The starting design was a 69-residue minibinder of helices and strands, and it had no reliably predicted position on its target, a DUF835 domain-containing protein from Thermococcus. All structures and binding outcomes here came from computation rather than experiment.

Target sequence: MRLSDLVYVKSGRILMTGSPRRIARIFLNEWAREGYKILAEGLPFVVDGEVFIGDPLKNPGFDAYLILNPLSRSREERERLYDWLEENRDKLILLYETKYVGDSITRYQIRNFIDYLLAYRRETLGAEVIRLYRIEGGRVVESREFIRRKGP

Starting binder sequence: MTQEEFDDLVTLTIKFKVVETPNGPIIAVKFSLNLYPEESQGLSDKELERIYKQFMRALKAVKKKHGLN

A model of the two together, with the target as the first chain:
């Protein structure tokens, strides 16, 4: 499993933690270029192409969705989101989390409603670390780490 | 080539359209970058942040004009 291969999947529910704006933008730019009709709950970065802004839970009929901050919602809001994620498991969904850094989400119920976890962090020496997990039935079935170092 | 000539090759258009749905209005946003093909990926983080701030100001104004949140 390569990060570039994940950009081109036809469906998948992808949780991104640690505010990986550059990576998330690559996904949405490619989806827009491919002609997907994208509905975003909000848009925390520029996308090169067309995006609709509105409530994904209230507006069916899109090919792809952007959900913001799924981990910090109330219990009732999370339950509605989980039902929606199950109903839309055949769509392209980016769940973009800015209030959590890490990959310890296996203790969260959301693990049962996502297909991929991309955990981004920046290390103290400026290196960027991406951990990519494929998830089936709430369990990690494959993992990879990518490290990007910035030279002097 | 002059800087003005280069600046004319790099343009950004942001178009907004309010679309009515059975569940209320949503906003279509289209960014159109008129860039040299290889340079569309070459915008700096600073340039992207400036564009993002301009976009957010415009989006806020569109929401206010149409009574949206």

Each trial mutated the parent, meaning the best design up to that point, and was compared with it.

## Trial 1: Ala28His

Ala28His, in the binder's second strand, was a predicted improvement on the parent. With alanine there had been no settled pose, whereas His28 hydrogen-bonded to target Glu50 and packed against both Glu50 and Phe52. A ring bearing polar nitrogens probably suited a spot where an acid lay beside an aromatic residue. The variant became the parent.

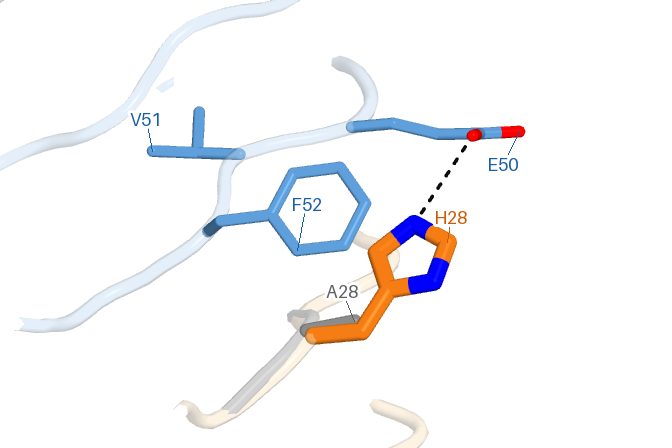
Ala28His with target Glu50, Val51 and Phe52; close-ups show the old side chain in gray, the new one in orange and target residues in blue. Throughout, dashed lines are the polar contacts of just the one model drawn; the description keeps to bonds found in a majority of the models.

## Trial 2: Ile26Ala

Of the parent and the Ile26Ala variant, the better predicted binder was the parent, by far. Binder Ile26, in the second strand, had rested against target Phe52 and Gly54, and with alanine the binder could no longer be placed reliably. A lone methyl group was probably too short to cover that patch.

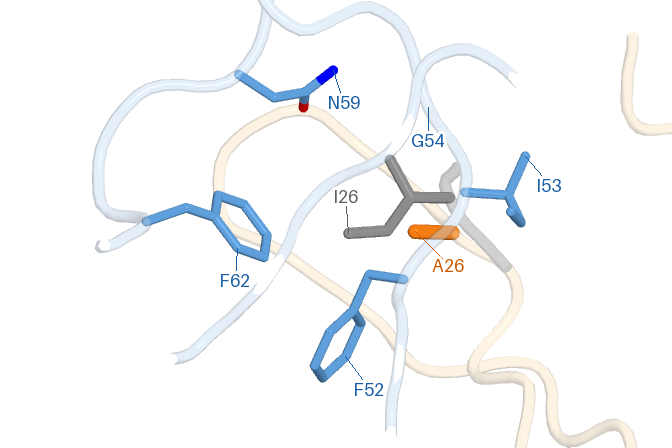
Ile26Ala with target Phe52, Ile53, Gly54, Asn59 and Phe62.

## Trial 3: Tyr52Ile

The Tyr52Ile variant was predicted to bind worse than the parent. From the binder's third helix, Tyr52 had lain against target loop residues Pro44, Phe45 and Val46 and hydrogen-bonded to the backbone of target Leu43. Isoleucine offered neither the broad ring nor the hydroxyl, which may explain why the pose became uncertain.

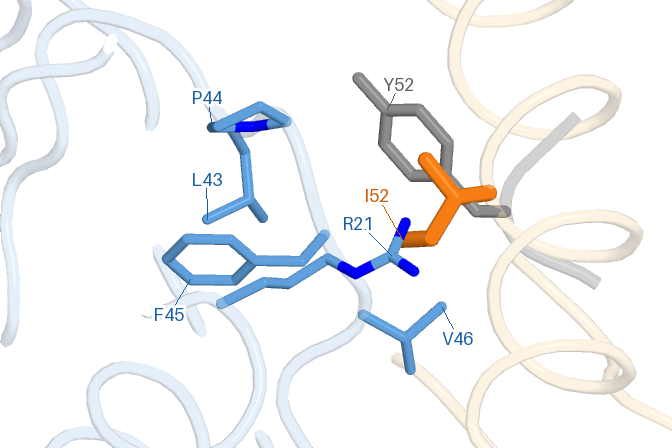
Tyr52Ile with target Arg21, Leu43, Pro44, Phe45 and Val46.

## Trial 4: Ile27Trp

According to the structural model, Ile27Trp decreased binding relative to the parent. Binder Ile27, in the second strand, had shared a backbone hydrogen bond with target Ile53, and the variant had no dependable pose. Side chains branched at the beta carbon, like isoleucine, favor strand geometry, so the bulky indole may have unsettled the pairing.

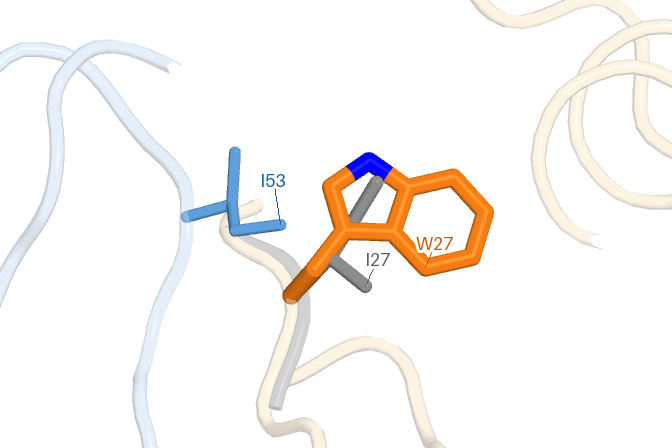
Ile27Trp beside target Ile53.

## Trial 5: Ile26Asn/His28Gly

The predicted affinity of Ile26Asn/His28Gly came out far behind the parent's. These two strand residues had together covered target Glu50, Phe52 and Gly54, and no convincing pose remained without them. Asparagine put a polar amide at a nonpolar contact, while glycine removed the histidine ring and probably loosened the strand. Their shares of the loss could not be separated.

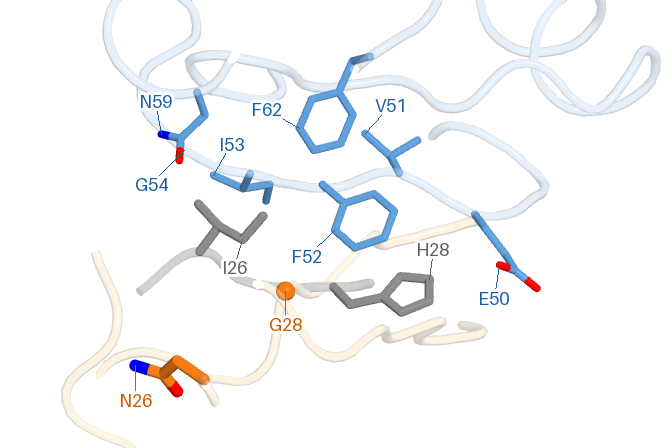
Ile26Asn/His28Gly laid onto the parent's pose, with target Glu50 through Gly54, Asn59 and Phe62.

## Trial 6: Lys30Leu/Phe55Val

Lys30Leu/Phe55Val was a regression from the parent in computed binding. Binder Lys30, in the second strand, had lain against target Glu50, and binder Phe55, in the third helix, against target Leu43. The variant's placement was uncertain. Losing a positive charge beside an acid, shrinking a hydrophobic contact, or both could have been responsible.

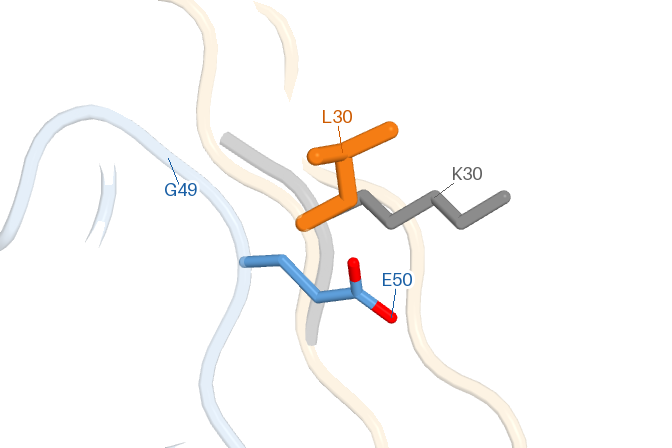
The Lys30Leu mutation with target Gly49 and Glu50.

## Trial 7: Leu33Phe

Between the parent and Leu33Phe, the variant was much the better predicted binder. In the second strand, Leu33 had packed against target Asp48 and hydrogen-bonded to it through the binder's backbone. Phe33 kept only the packing, but elsewhere binder Leu48 reached target Arg25 and binder Phe55 reached target Val46. The larger ring may have helped seat the third helix. Leu33Phe was carried forward with Ala28His.

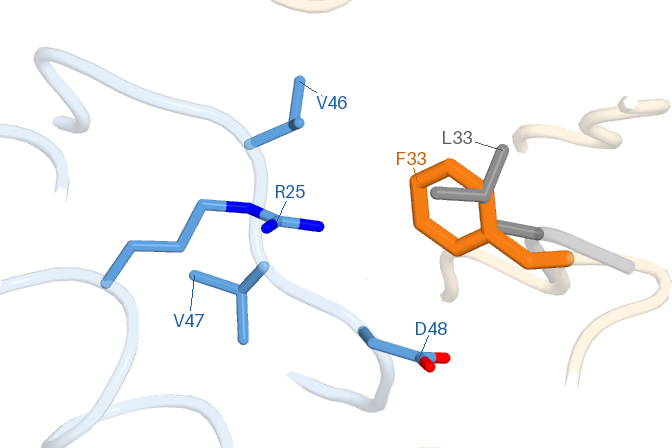
Leu33Phe with target Arg25, Val46, Val47 and Asp48.

## Trial 8: Phe31Ile/Phe55Tyr

The Phe31Ile/Phe55Tyr variant was expected to bind far worse than the parent. In the second strand, binder Phe31 had contacted target Leu43, Val46 and Val47; isoleucine retained only Val46 and the backbone bond to target Gly49. Binder Tyr55 still met target Leu43 and Val46, while binder Tyr52 lost its hydrogen bond. Thinner packing at position 31 was a plausible cause, though the added hydroxyl at 55 could also have mattered.

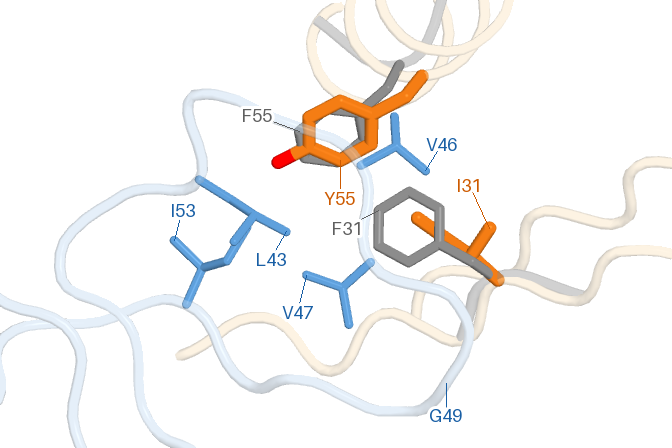
Phe31Ile/Phe55Tyr with target Leu43, Val46, Val47, Gly49 and Ile53.

## Trial 9: Ile27Met

In the model, Ile27Met sharply decreased binding relative to the parent. The backbone bond to target Ile53 survived, binder Phe33 gained contact with target Val46, and binder Tyr52 lost its bond to target Leu43. These shifts did not explain so large a drop. Like tryptophan, methionine lacks beta branching, which suggested that isoleucine helped hold the strand's shape.

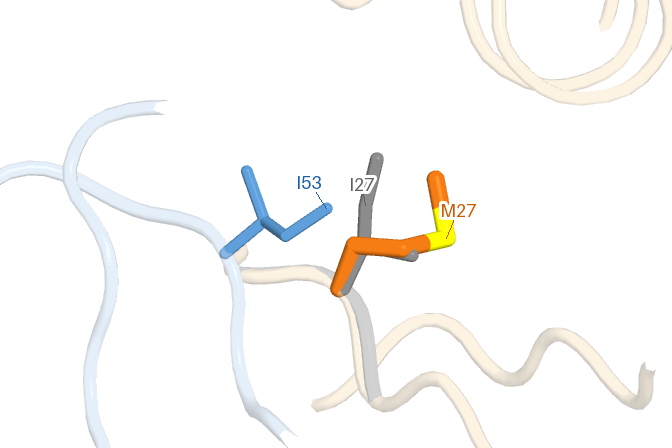
Ile27Met beside target Ile53.

## Trial 10: Val29Asn

Set against the parent, Val29Asn fell far behind in predicted affinity. This second-strand position kept its backbone bond to target Val51 but stopped packing against target Ile53. Binder Phe31 also lost target Leu43 and Val47, and binder His28 lost its packing against target Glu50. A new salt bridge from binder Lys30 to that glutamate did not compensate. The amide was probably a poor partner for the hydrophobic surface that valine had covered.

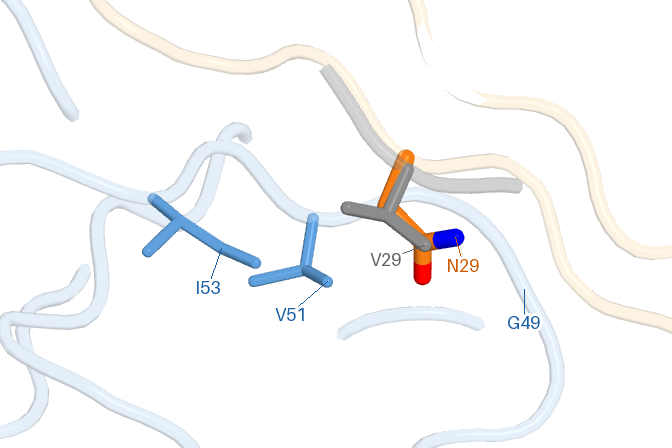
Val29Asn with target Gly49, Val51 and Ile53.

## Trial 11: Ile26Val/Phe31Tyr

Ile26Val/Phe31Tyr was a large predicted regression from the parent. Binder Ile26 had covered target Phe52 and Gly54, and binder Phe31 had sat among target Leu43, Val46 and Val47. With the first shortened and the second given a hydroxyl, the model found no trustworthy pose. This trial alone could not assign the loss to either mutation.

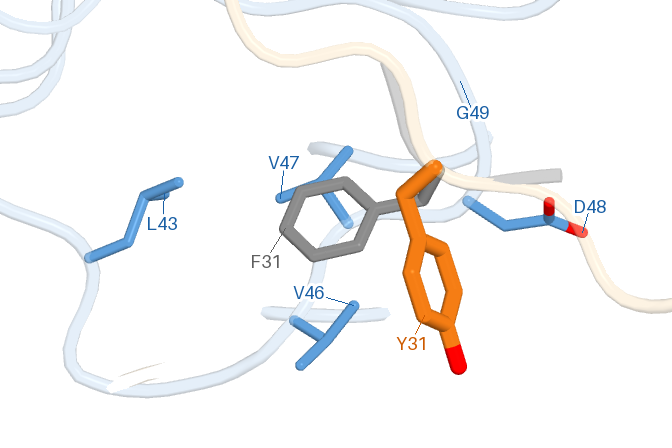
The Phe31Tyr mutation of the pair, with target Leu43 and Val46 through Gly49.

## Trial 12: Phe31Tyr

Of the parent and the single mutant Phe31Tyr, the parent was by far the better binder in the model. One added hydroxyl was enough to leave the pose unresolved. Binder Phe31 had faced nonpolar target side chains, where a hydroxyl would probably be crowded or buried without a partner. This mutation could therefore account for much of the preceding result.

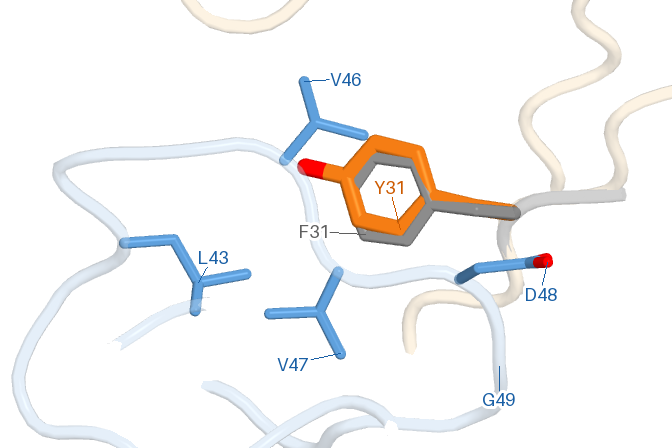
Phe31Tyr with target Leu43, Val46, Val47, Asp48 and Gly49.

## Trial 13: Ile26Val

The Ile26Val variant was predicted to bind worse than the parent. Where isoleucine had packed against target Phe52 and Gly54, valine only grazed them and their neighbors. Binder Tyr52 gained packing against target Leu43, while binder Phe55 lost target Val46. Together with the larger penalty for alanine, this suggested that position 26 needed enough nonpolar length to reach the target.

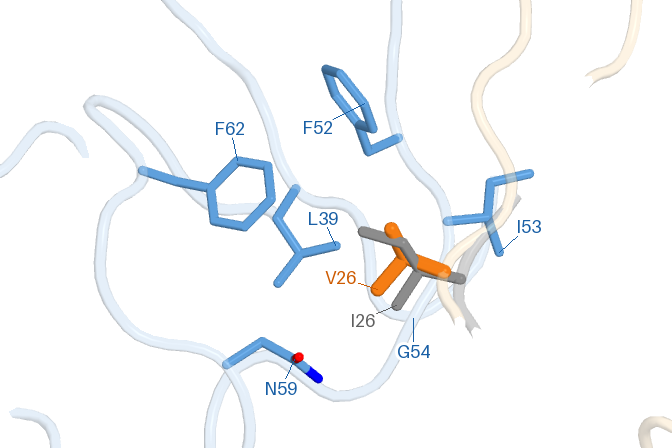
Ile26Val with target Leu39, Phe52, Ile53, Gly54, Asn59 and Phe62.

## Trial 14: Leu43Phe/Asp45Glu

According to the model, Leu43Phe/Asp45Glu weakened binding relative to the parent. The binder's own Leu43, in a loop, had brushed target Arg25, and phenylalanine made no consistent contact. In the third helix, binder Asp45 had skimmed target Arg22, whereas the longer glutamate formed a salt bridge with Arg25. Binder Tyr52 gained packing against target Leu43, but binder Leu48 lost Arg25, and binder Ile51 and Phe55 lost target Val46. That lost packing may have outweighed the new charge pair.

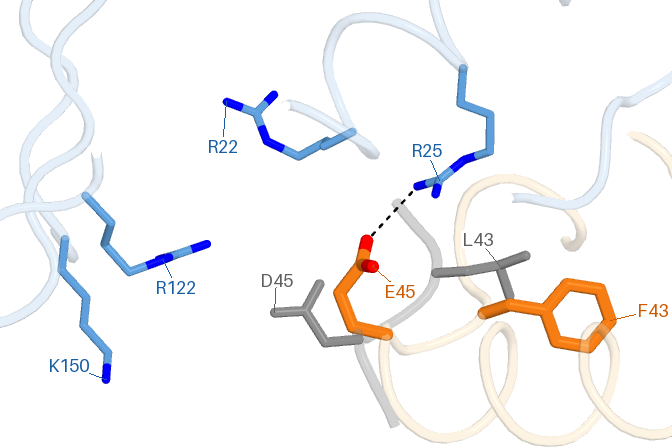
Leu43Phe/Asp45Glu with target Arg22, Arg25, Arg122 and Lys150.

## Trial 15: Ile51Phe

The computed affinity of Ile51Phe came out ahead of the parent's. Both side chains met target Val46 from the third helix. Binder Leu12 now joined them there, binder Ser40 packed against target Asp48, and binder Gln41 hydrogen-bonded to target Asn29, although binder Tyr52 lost its hydrogen bond. The ring may have filled the space around Val46 more completely. This variant became the parent.

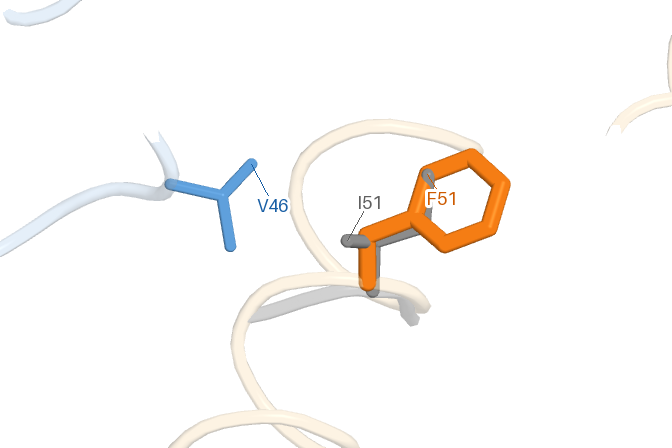
Ile51Phe beside target Val46.

## Trial 16: Leu12Trp

Leu12Trp was a steep regression from the parent in modelled binding. From the binder's first strand, tryptophan contacted target Val46 as leucine had, and binder Tyr52 regained its hydrogen bond. However, binder Ser40 lost its packing against target Asp48, and binder Gln41 lost target Ile26 and Asn29. The indole was perhaps too large, displacing the second helix that carried those two binder residues.

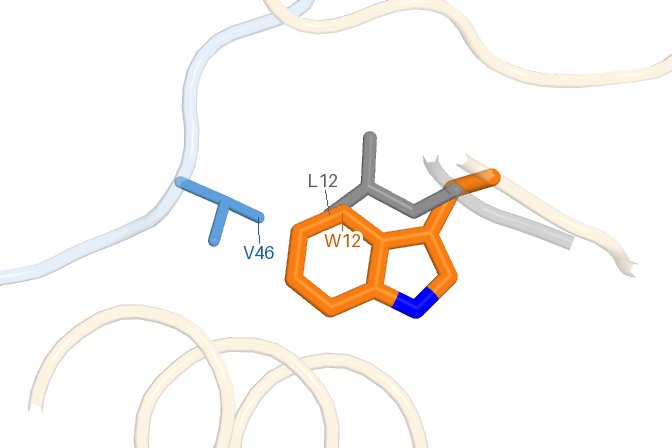
Leu12Trp beside target Val46.

## Trial 17: Leu35Val/Tyr36Ser

Between the parent and Leu35Val/Tyr36Ser, the better predicted binder was the variant. Neither binder loop residue had made lasting contact with the target, and their smaller replacements only brushed target Asp48. Binder Pro37 now packed against Asp48, while binder Ser40 lost its contacts there. Binder Gln41 exchanged its bond to target Asn29 for one from its backbone to target Arg22. The benefit may have come from repositioning the second helix, and neither mutation could be credited alone. Both were kept.

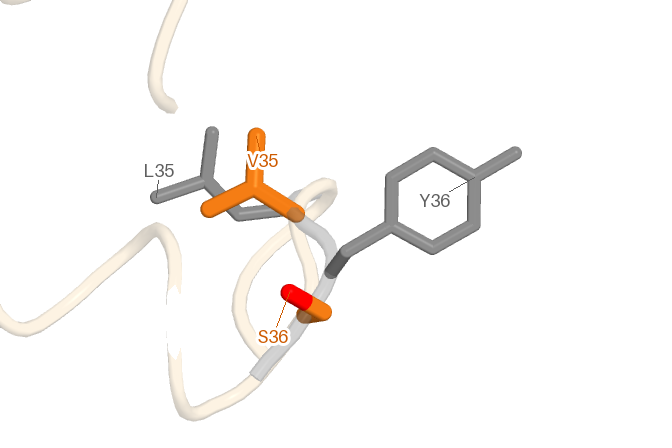
Leu35Val/Tyr36Ser, with no target residue near enough to be drawn.

## Trial 18: Val29His

The Val29His variant was expected to bind worse than the parent. Histidine preserved the backbone pairing with target Val51 and the packing against target Ile53, and added a side-chain hydrogen bond to the Val51 backbone. Binder Ile26 gained target Phe62, and binder Gln41 bonded to the backbone of target Arg22. These contacts did not explain the decline. As with asparagine, burying a polar group here may have been costly.

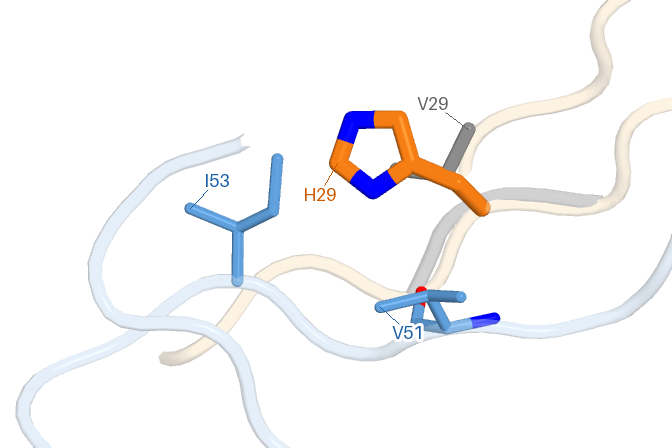
Val29His with target Val51 and Ile53.

## The best design and what the target favored

The best design came from trial 17 and carried Ala28His/Leu33Phe/Leu35Val/Tyr36Ser/Ile51Phe. It had a confidently modelled interface and was predicted to bind far better than the start.

Final binder sequence: MTQEEFDDLVTLTIKFKVVETPNGPIIHVKFSFNVSPEESQGLSDKELERFYKQFMRALKAVKKKHGLN

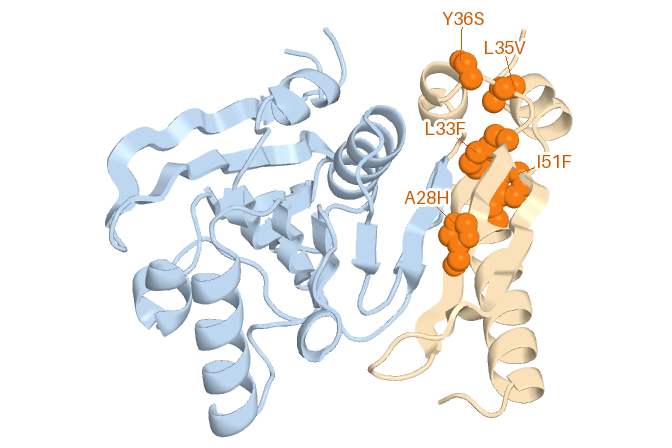
The final complex, with the target in pale blue, the binder in pale orange and side chains that differ from the start as orange spheres.

The predictions favored a binder strand paired with the target's strand, through backbone bonds from binder positions 27, 29 and 31 to target Ile53, Val51 and Gly49. Along the binder strand, they preferred isoleucine's reach at 26, beta-branched hydrophobic residues at 27 and 29, histidine at 28 against target Glu50 and Phe52, and phenylalanine at 31 and 33.

They also favored covering the target's hydrophobic loop, Leu43 through Val46, with aromatic binder residues at 51, 52 and probably 55, supported by leucine rather than tryptophan at 12. Smaller residues at binder 35 and 36 were preferred as a pair. Binder Asp45 and Glu49 formed salt bridges with target Arg22 and Arg21 in the final model, though their value was not isolated.

The predictions argued against shortening binder position 26, replacing isoleucine at 27 with methionine or tryptophan, and placing polar groups at 29 or 31. Variants that gained a hydrogen bond or salt bridge while giving up hydrophobic packing repeatedly ranked below their parent.